The starting design was an 88-residue minibinder, modelled with two of its helices lying against a largely helical surface of an ArsR family transcriptional regulator from Actinomycetes.

Target sequence, possibly a single domain of the protein: MARTLKALADPTRLRLLSHIAAQGCESVCACDLLDVVDISQPTISHHLKKLVDAGLLTRDQRGKWAHYSVVHETFVDLRRFLDLA

Starting binder: NIIIEITEAAIMAMNSVPGMSVDAGDEMVDAIEDLSKAVKEIAKKELKRQGGHPDRDLRETIRLVKELERLVAKSKKYVAREIRRAHN

Computed backbone of the complex, before any changes:
């Protein structure tokens, strides 16, 4: 579905996704992402929501800060995922 | 490198466009064009950060983006022709 491709079609979202994916299986605190990209926290949250809604990340609220992890199955079979779009 | 994987998958997905309806194909090509522009922007910024001397992963990303751009241009012509045929 083209919606998954559109979720990936943003340089900021690609940079955020790449950073989170580089952490392997460990979740990434949203607070650490403020140092990865030079944009406001509300804008970071907006981009991360788009990635969660597309099934590329999971979100876990841990007190003040949300934590994000890659959906492992999505990245193992990215070709199949894009073909379904 | 997830950027390489995403770009490779987009190239392969472009091969499916001729088998789609005209509307689905147009939507797919538009999404992949937007993706290619986003990857190209990342690659340009990273090349500048590396001082114009790209490492192996960045060289591969640049190569794949160029291939994807060629395929996008081809597929846009194909879809435009199919849209005209649908109106005639």
């Amino acid at each position: 579905m083209a919606r998954t491709l559109k979720a990936l079609a943003d340089p900021t979202r690609l940079r955020l996704l790449s950073h989170i994916a580089a952490q392997g299986c460990e979740s990434v605190c949203a607070c650490d992402l403020l140092d990865v990209v030079d944009i406001s926290q509300p804008t970071i949250s907006h981009h991360l929501k788009k990635l969660v809604d597309a099934g590329l990340l999971t979100r876990d609220q841990r007190g003040k800060w949300a934590h994000y992890s890659v959906v492992h199955e999505t990245f193992v079979d990215l070709r199949r995922f894009l073909d379904l779009a | 490198n997830i950027i390489i994987e995403i770009t490779e998958a987009a190239i392969m997905a472009m091969n499916s466009v001729p088998g789609m309806s005209v509307d689905a194909g147009d939507e797919m090509v538009d999404a992949i064009e937007d993706l290619s522009k986003a990857v190209k922007e990342i690659a340009k910024k990273e090349l500048k950060r590396q001082g114009g001397h790209p490492d192996r992963d960045l060289r591969e990303t640049i190569r794949l983006v160029k291939e994807l751009e060629r395929l996008v241009a081809k597929s846009k012509k194909y879809v435009a022709r199919e849209i005209r045929r649908a109106h005639n």

On binder helix 1, Ile2 rested against target Leu17, Ser18, Ala21 and Phe75, Ile3 against target Leu14 and Ser18, and Ile6 against target Leu8. Further along, binder Ala9 met target Leu78 and Leu82, and binder Met12 met target Arg79. On binder helix 2, Met28, Ala31, Ile32 and Leu35 followed the target from Ala2 to Ala9, while binder Ala38, Glu41 and Ile42 covered the stretch from target Ala9 to Leu14.

However reasonable they seem, all structures and binding effects here were computed rather than measured. Each mutant was made from, and compared with, the best design so far, called the reference.

## Mutant 1: I6L

I6L was predicted to bind worse than the starting design and was dropped. Binder Ile6, in helix 1, had touched target Leu8, but with leucine the complex could not be modelled reliably. Since the two side chains are isomers, shape probably mattered here as well as hydrophobicity.

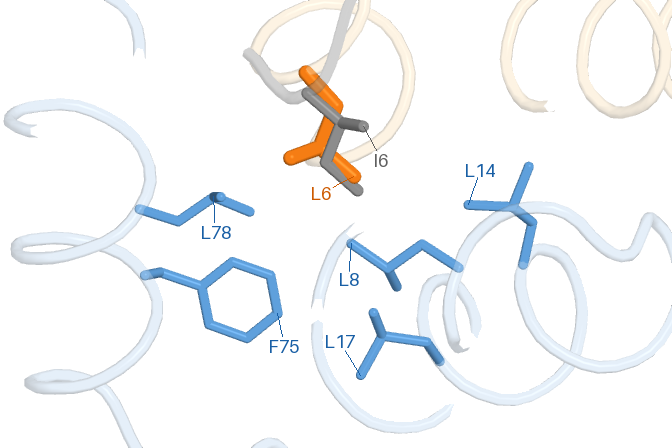
I6L, with the old side chain in gray, the new one in orange, and target Leu8, Leu14, Leu17, Phe75 and Leu78 in blue. Only one of the repeated predictions is pictured each time, with dashes for its possible hydrogen bonds; the discussion ignores those that don't recur across predictions.

## Mutant 2: A38L

A38L, in helix 2, underperformed severely in silico. The methyl group of binder Ala38 had sat against target Ala9, Asp10 and Pro11, where a loop leads into a helix. The mutant gave no trustworthy binding arrangement, plausibly because leucine needed more room than this close approach allowed.

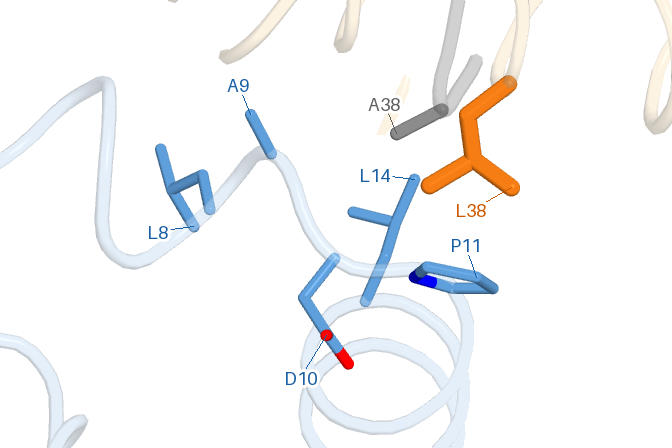
A38L beside target Leu8, Ala9, Asp10, Pro11 and Leu14.

## Mutant 3: A38M

A38M was computed to be strongly unfavorable, and alanine stayed. Its fit against target Ala9, Asp10 and Pro11 again gave way to an uncertain placement of the binder. Methionine is unbranched and more flexible than leucine, which suggested that flexibility could not make up for added bulk.

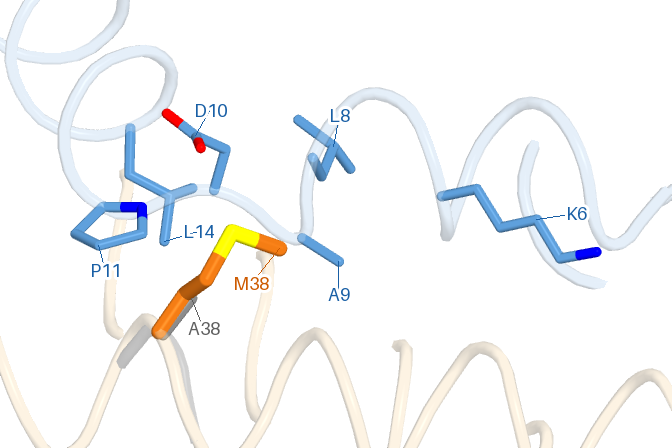
A38M laid onto the earlier design's pose, with target Lys6, Leu8, Ala9, Asp10, Pro11 and Leu14.

## Mutant 4: G19R

The G19R mutant was predicted to bind better and became the reference. Neither glycine nor arginine held a lasting contact with the target from this helix 1 position, so the contacts did not explain the gain. Arginine favors a helix much more than glycine does and may have steadied the binder itself.

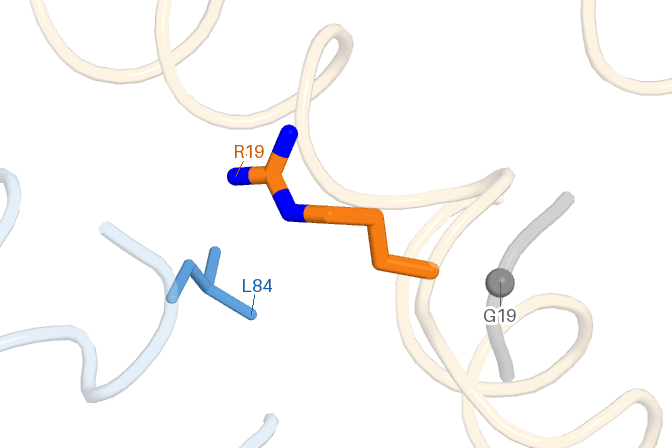
G19R with target Leu84.

## Mutant 5: A38G

With A38G, predicted binding was far worse than for the new reference. Glycine removed the methyl group that had met target Ala9, Asp10 and Pro11, and no dependable complex emerged. It may also have loosened helix 2. As both larger and smaller residues fared badly, alanine appeared to match the space closely.

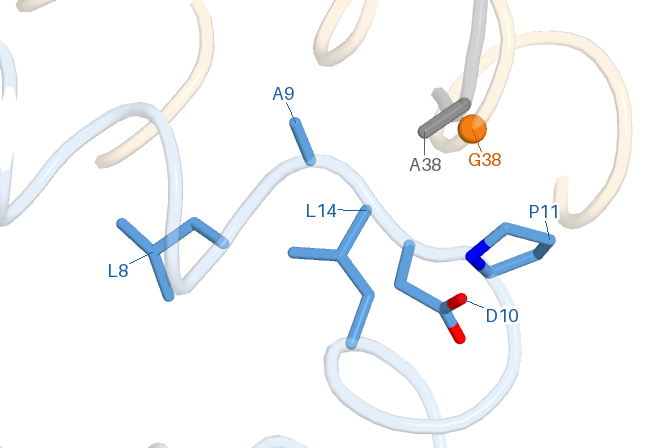
A38G facing target Leu8, Ala9, Asp10, Pro11 and Leu14.

## Mutant 6: I6E

I6E was computed to be highly unfavorable. In the reference, binder Ile6 lay against target Leu8 and Phe75, whereas the mutant could not be placed with confidence. Burying a carboxylate among nonpolar groups is costly, which could explain why glutamate did more harm than leucine had.

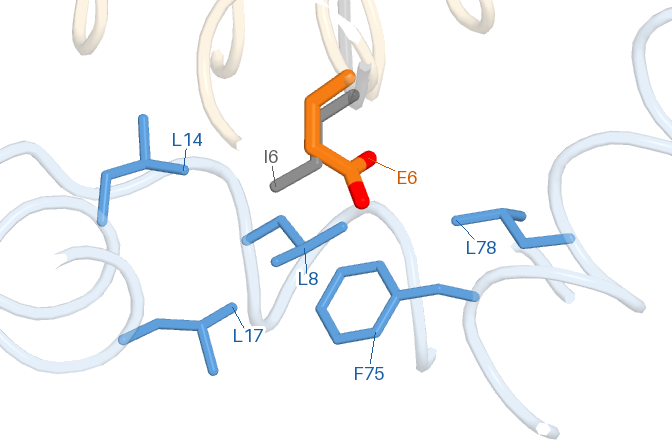
I6E among target Leu8, Leu14, Leu17, Phe75 and Leu78.

## Mutant 7: E27I

E27I underperformed the reference in silico by a wide margin. Binder Glu27, in helix 2, had leaned on target Ala2, which isoleucine only grazed. Elsewhere, binder Ala9, Met28 and Ala31 lost contact with target Leu78, Met1 and Ala2, respectively, while binder Met12, Met20 and Met28 picked up target Asp83, Ala85 and Leu82. Packing seemed to shift from the target's N-terminus toward its C-terminus, and the new contacts evidently did not compensate.

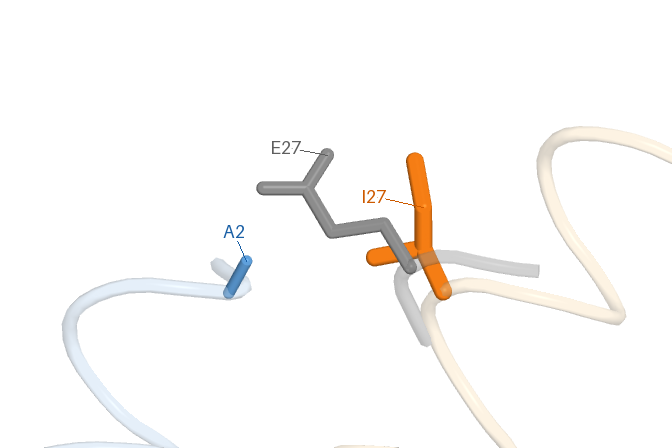
E27I next to target Ala2.

## Mutant 8: M20F

M20F was predicted to bind far worse and was set aside. From the loop after helix 1, binder Met20 had reached target Leu84, but phenylalanine found no stable partner. Binder Ala9 also lost target Leu78, and binder Ala31 lost target Ala2 and Lys6. A rigid ring perhaps could not settle where the pliable methionine had.

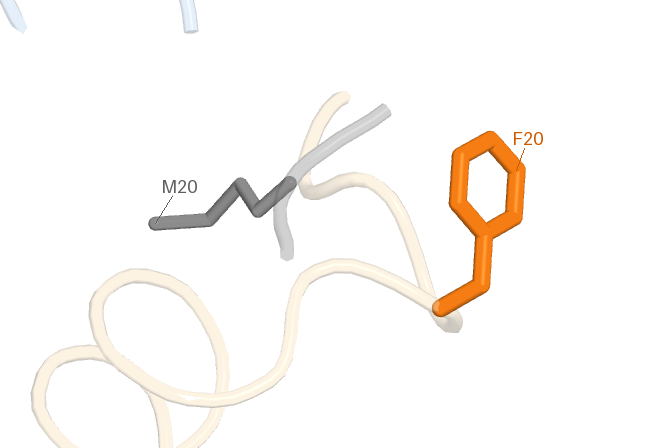
M20F, with the old binder laid onto the new pose and no target residue near enough to draw.

## Mutant 9: R49K

R49K was computed to be roughly neutral, so the reference stood. Neither side chain engaged the target consistently from this part of helix 2, and the exchange preserved the positive charge, which probably left the interface with little to respond to.

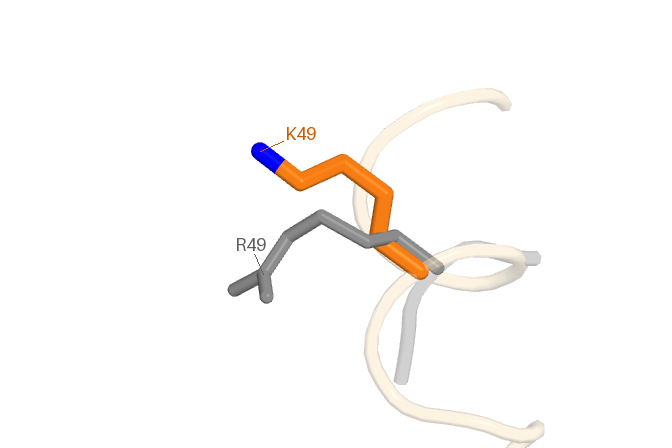
R49K, with no target residue close enough to be shown.

## Mutant 10: K45E

K45E outperformed the reference in silico and was carried forward alongside G19R. Binder Lys45, in helix 2, had made no persistent contact, whereas glutamate lay against target Arg15 and formed a salt bridge with it. Reversing the charge likely turned a mild repulsion into an attraction.

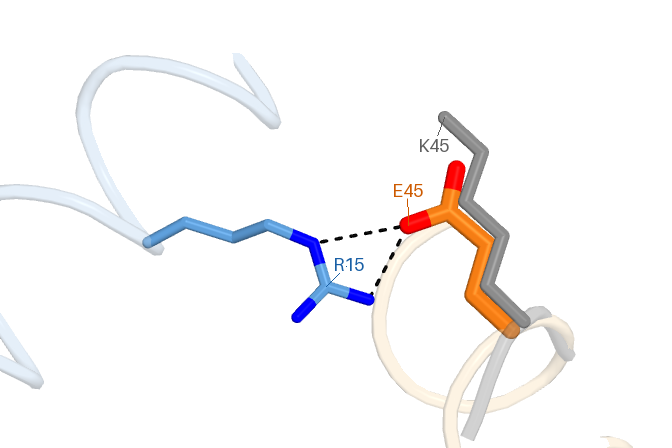
K45E with target Arg15.

## Mutant 11: D34Y

The D34Y mutation was computed to be unfavorable and was not kept. At this helix 2 position, aspartate and tyrosine alike only brushed target Ala9, so the contacts offered no clear cause. The ring may have added exposed hydrophobic surface with no packing in return.

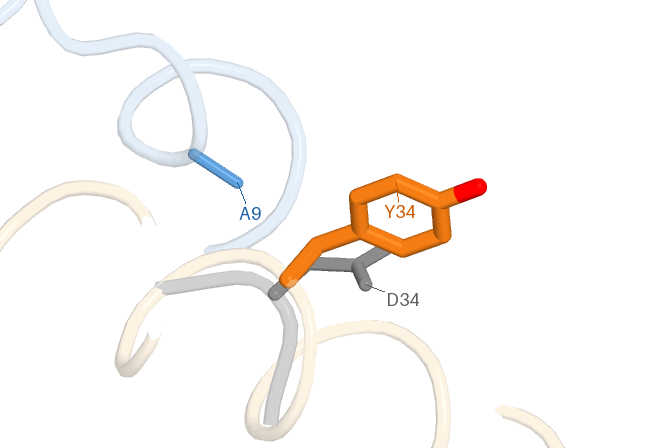
D34Y near target Ala9.

## Mutant 12: A10L

A10L was predicted to bind much worse than the reference. Binder Ala10, in helix 1, had scarcely reached target Leu82, while leucine pressed against target Leu5. Binder Leu35 gained target Leu14, but binder Ile6 lost target Leu8 and binder Ile32 lost target Leu5. The larger side chain apparently made its contact at the expense of existing packing on both helices.

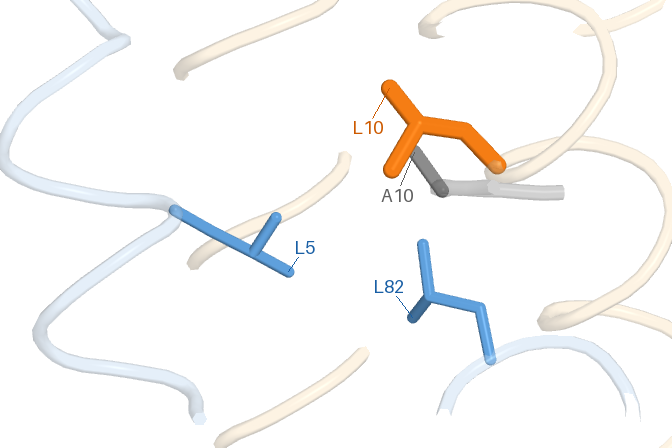
A10L with target Leu5 and Leu82.

## Mutant 13: A9I

A9I greatly outperformed the reference in silico and joined G19R and K45E in the new reference. In helix 1, binder Ala9 had touched target Leu78, and isoleucine instead lay against target Phe75 and Arg79. Binder Glu5 now also met target Phe75, binder Glu8 formed a salt bridge with target Arg79, and binder Arg19 hydrogen-bonded to the backbone of target Leu82, although binder Ala31 lost target Ala2. The larger hydrophobic side chain probably filled spare room and helped seat the helix along its length.

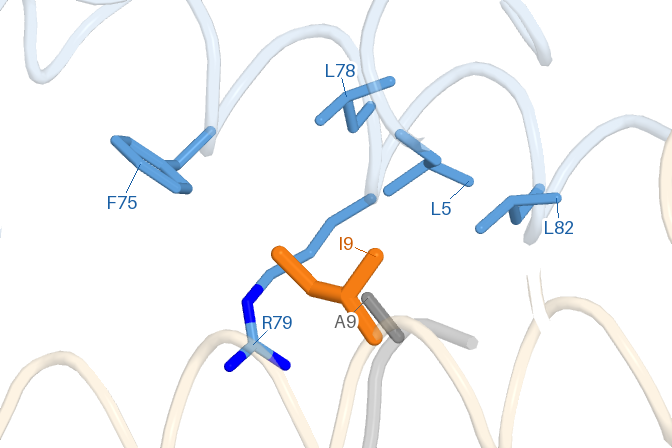
A9I among target Leu5, Phe75, Leu78, Arg79 and Leu82.

## Mutant 14: S16A

S16A left predicted binding about the same, and serine was retained. Binder Ser16, in helix 1, had hydrogen-bonded to the backbone of target Leu82, while alanine only skimmed target Leu82 and Ala85. The bond may have been worth little in competition with water, or alanine's preference for helices may have offset its loss.

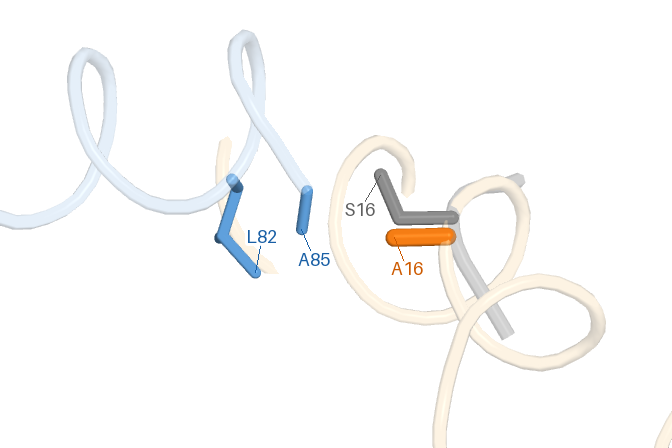
S16A beside target Leu82 and Ala85.

## Mutant 15: E5S

E5S performed on a par with the reference in silico and was not adopted. Binder Glu5, in helix 1, had contacted target Phe75 and formed a salt bridge with target Arg79, to which serine made a hydrogen bond instead. Binder Met12 gained target Asp83, and binder Arg19 lost its bond to the backbone of target Leu82. With binder Glu8 still paired to target Arg79, a second acid was perhaps dispensable.

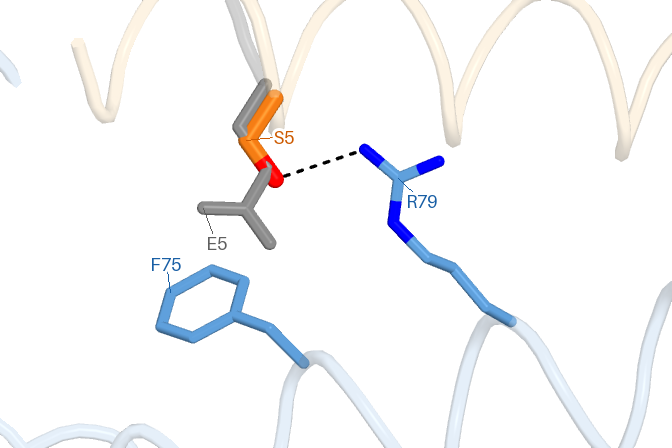
E5S with target Phe75 and Arg79.

## Mutant 16: A31D

A31D was computed to make little difference, leaving the reference unchanged. In helix 2, aspartate kept alanine's contact with target Lys6 and added a salt bridge to it. However, binder Glu27 lost target Ala2, and binder Met28 lost target Met1 and Ala2, so the new charge pair and the lost packing may have cancelled out.

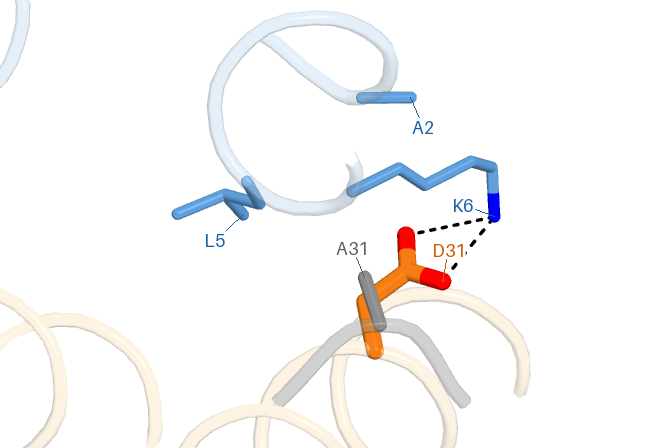
A31D alongside target Ala2, Leu5 and Lys6.

## Mutant 17: E41I

The E41I mutant was predicted to bind about as well as the reference, which kept its place. Both glutamate and isoleucine rested on target Pro11 from helix 2. This contact seemed to depend on the side chain's carbon atoms more than on its charge.

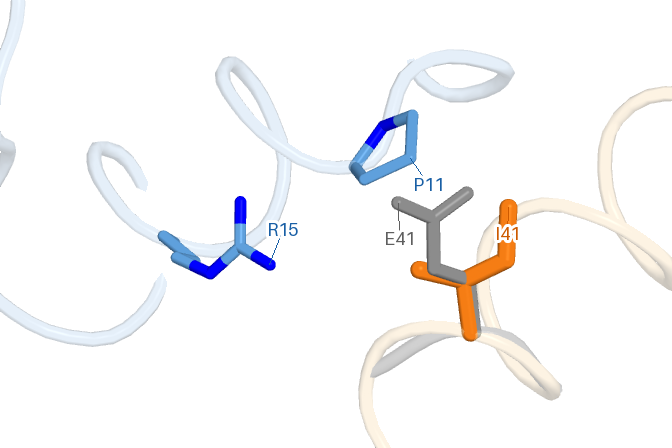
E41I near target Pro11 and Arg15.

## Mutant 18: I42V

I42V roughly matched the reference in silico and was not carried forward. Though shorter by a carbon, valine preserved the helix 2 contacts with target Pro11, Leu14 and Arg15, which probably accounted for the tolerance. Binder Arg19 lost its hydrogen bond to the backbone of target Leu82 without evident cost.

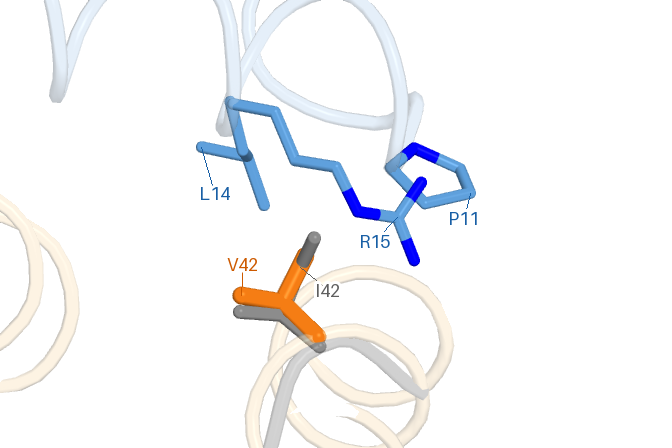
I42V against target Pro11, Leu14 and Arg15.

## The final design and the target's preferences

The best design in the series was mutant 13, which carried A9I, G19R and K45E. It was predicted to bind far better than the start, and its interface was modelled with confidence.

Final binder: NIIIEITEIAIMAMNSVPRMSVDAGDEMVDAIEDLSKAVKEIAKEELKRQGGHPDRDLRETIRLVKELERLVAKSKKYVAREIRRAHN

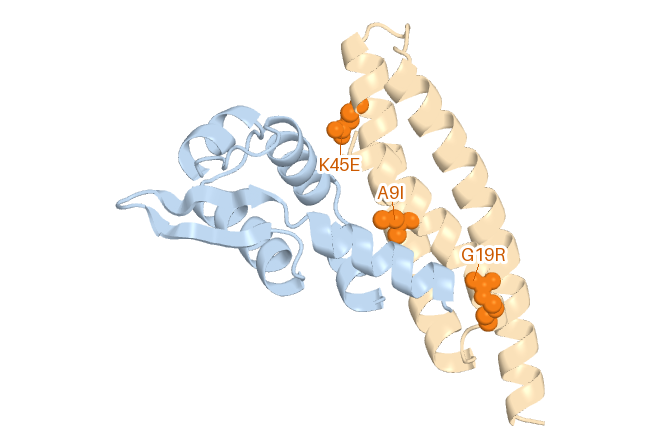
The whole final complex, with the target in pale blue, the binder in pale orange, and the side chains changed by A9I, G19R and K45E as orange spheres.

The predictions favored a hydrophobic face spread over two helices. Binder Ile2, Ile3, Ile6, Ile9 and Met12 covered the surface around target Leu8, Leu14, Phe75 and Leu82, while binder Met28, Ile32, Leu35, Ala38 and Ile42 followed the target's N-terminal stretch, though several of these positions were never varied. Among the residues tried, the binder did best with isoleucine at positions 6 and 9 and alanine at 38, and either isoleucine or valine served at 42.

Around that face, the models favored acids opposite the target's basic residues, most clearly binder Glu45 with target Arg15. Binder Glu5 and Glu8 also paired with target Arg79, and binder Glu27 with target Lys6. Arginine was preferred to glycine at binder position 19, while positions 5, 16, 31, 41 and 49 each tolerated the one substitution tested.

The changes to avoid in the binder, by these predictions, were growing or shrinking Ala38, putting leucine or an acid at position 6, and introducing leucine at 10, phenylalanine at 20, isoleucine at 27 or tyrosine at 34. Added hydrophobic bulk was computed to help only at position 9, where the surface formed by target Phe75 and Arg79 appeared to have room for it.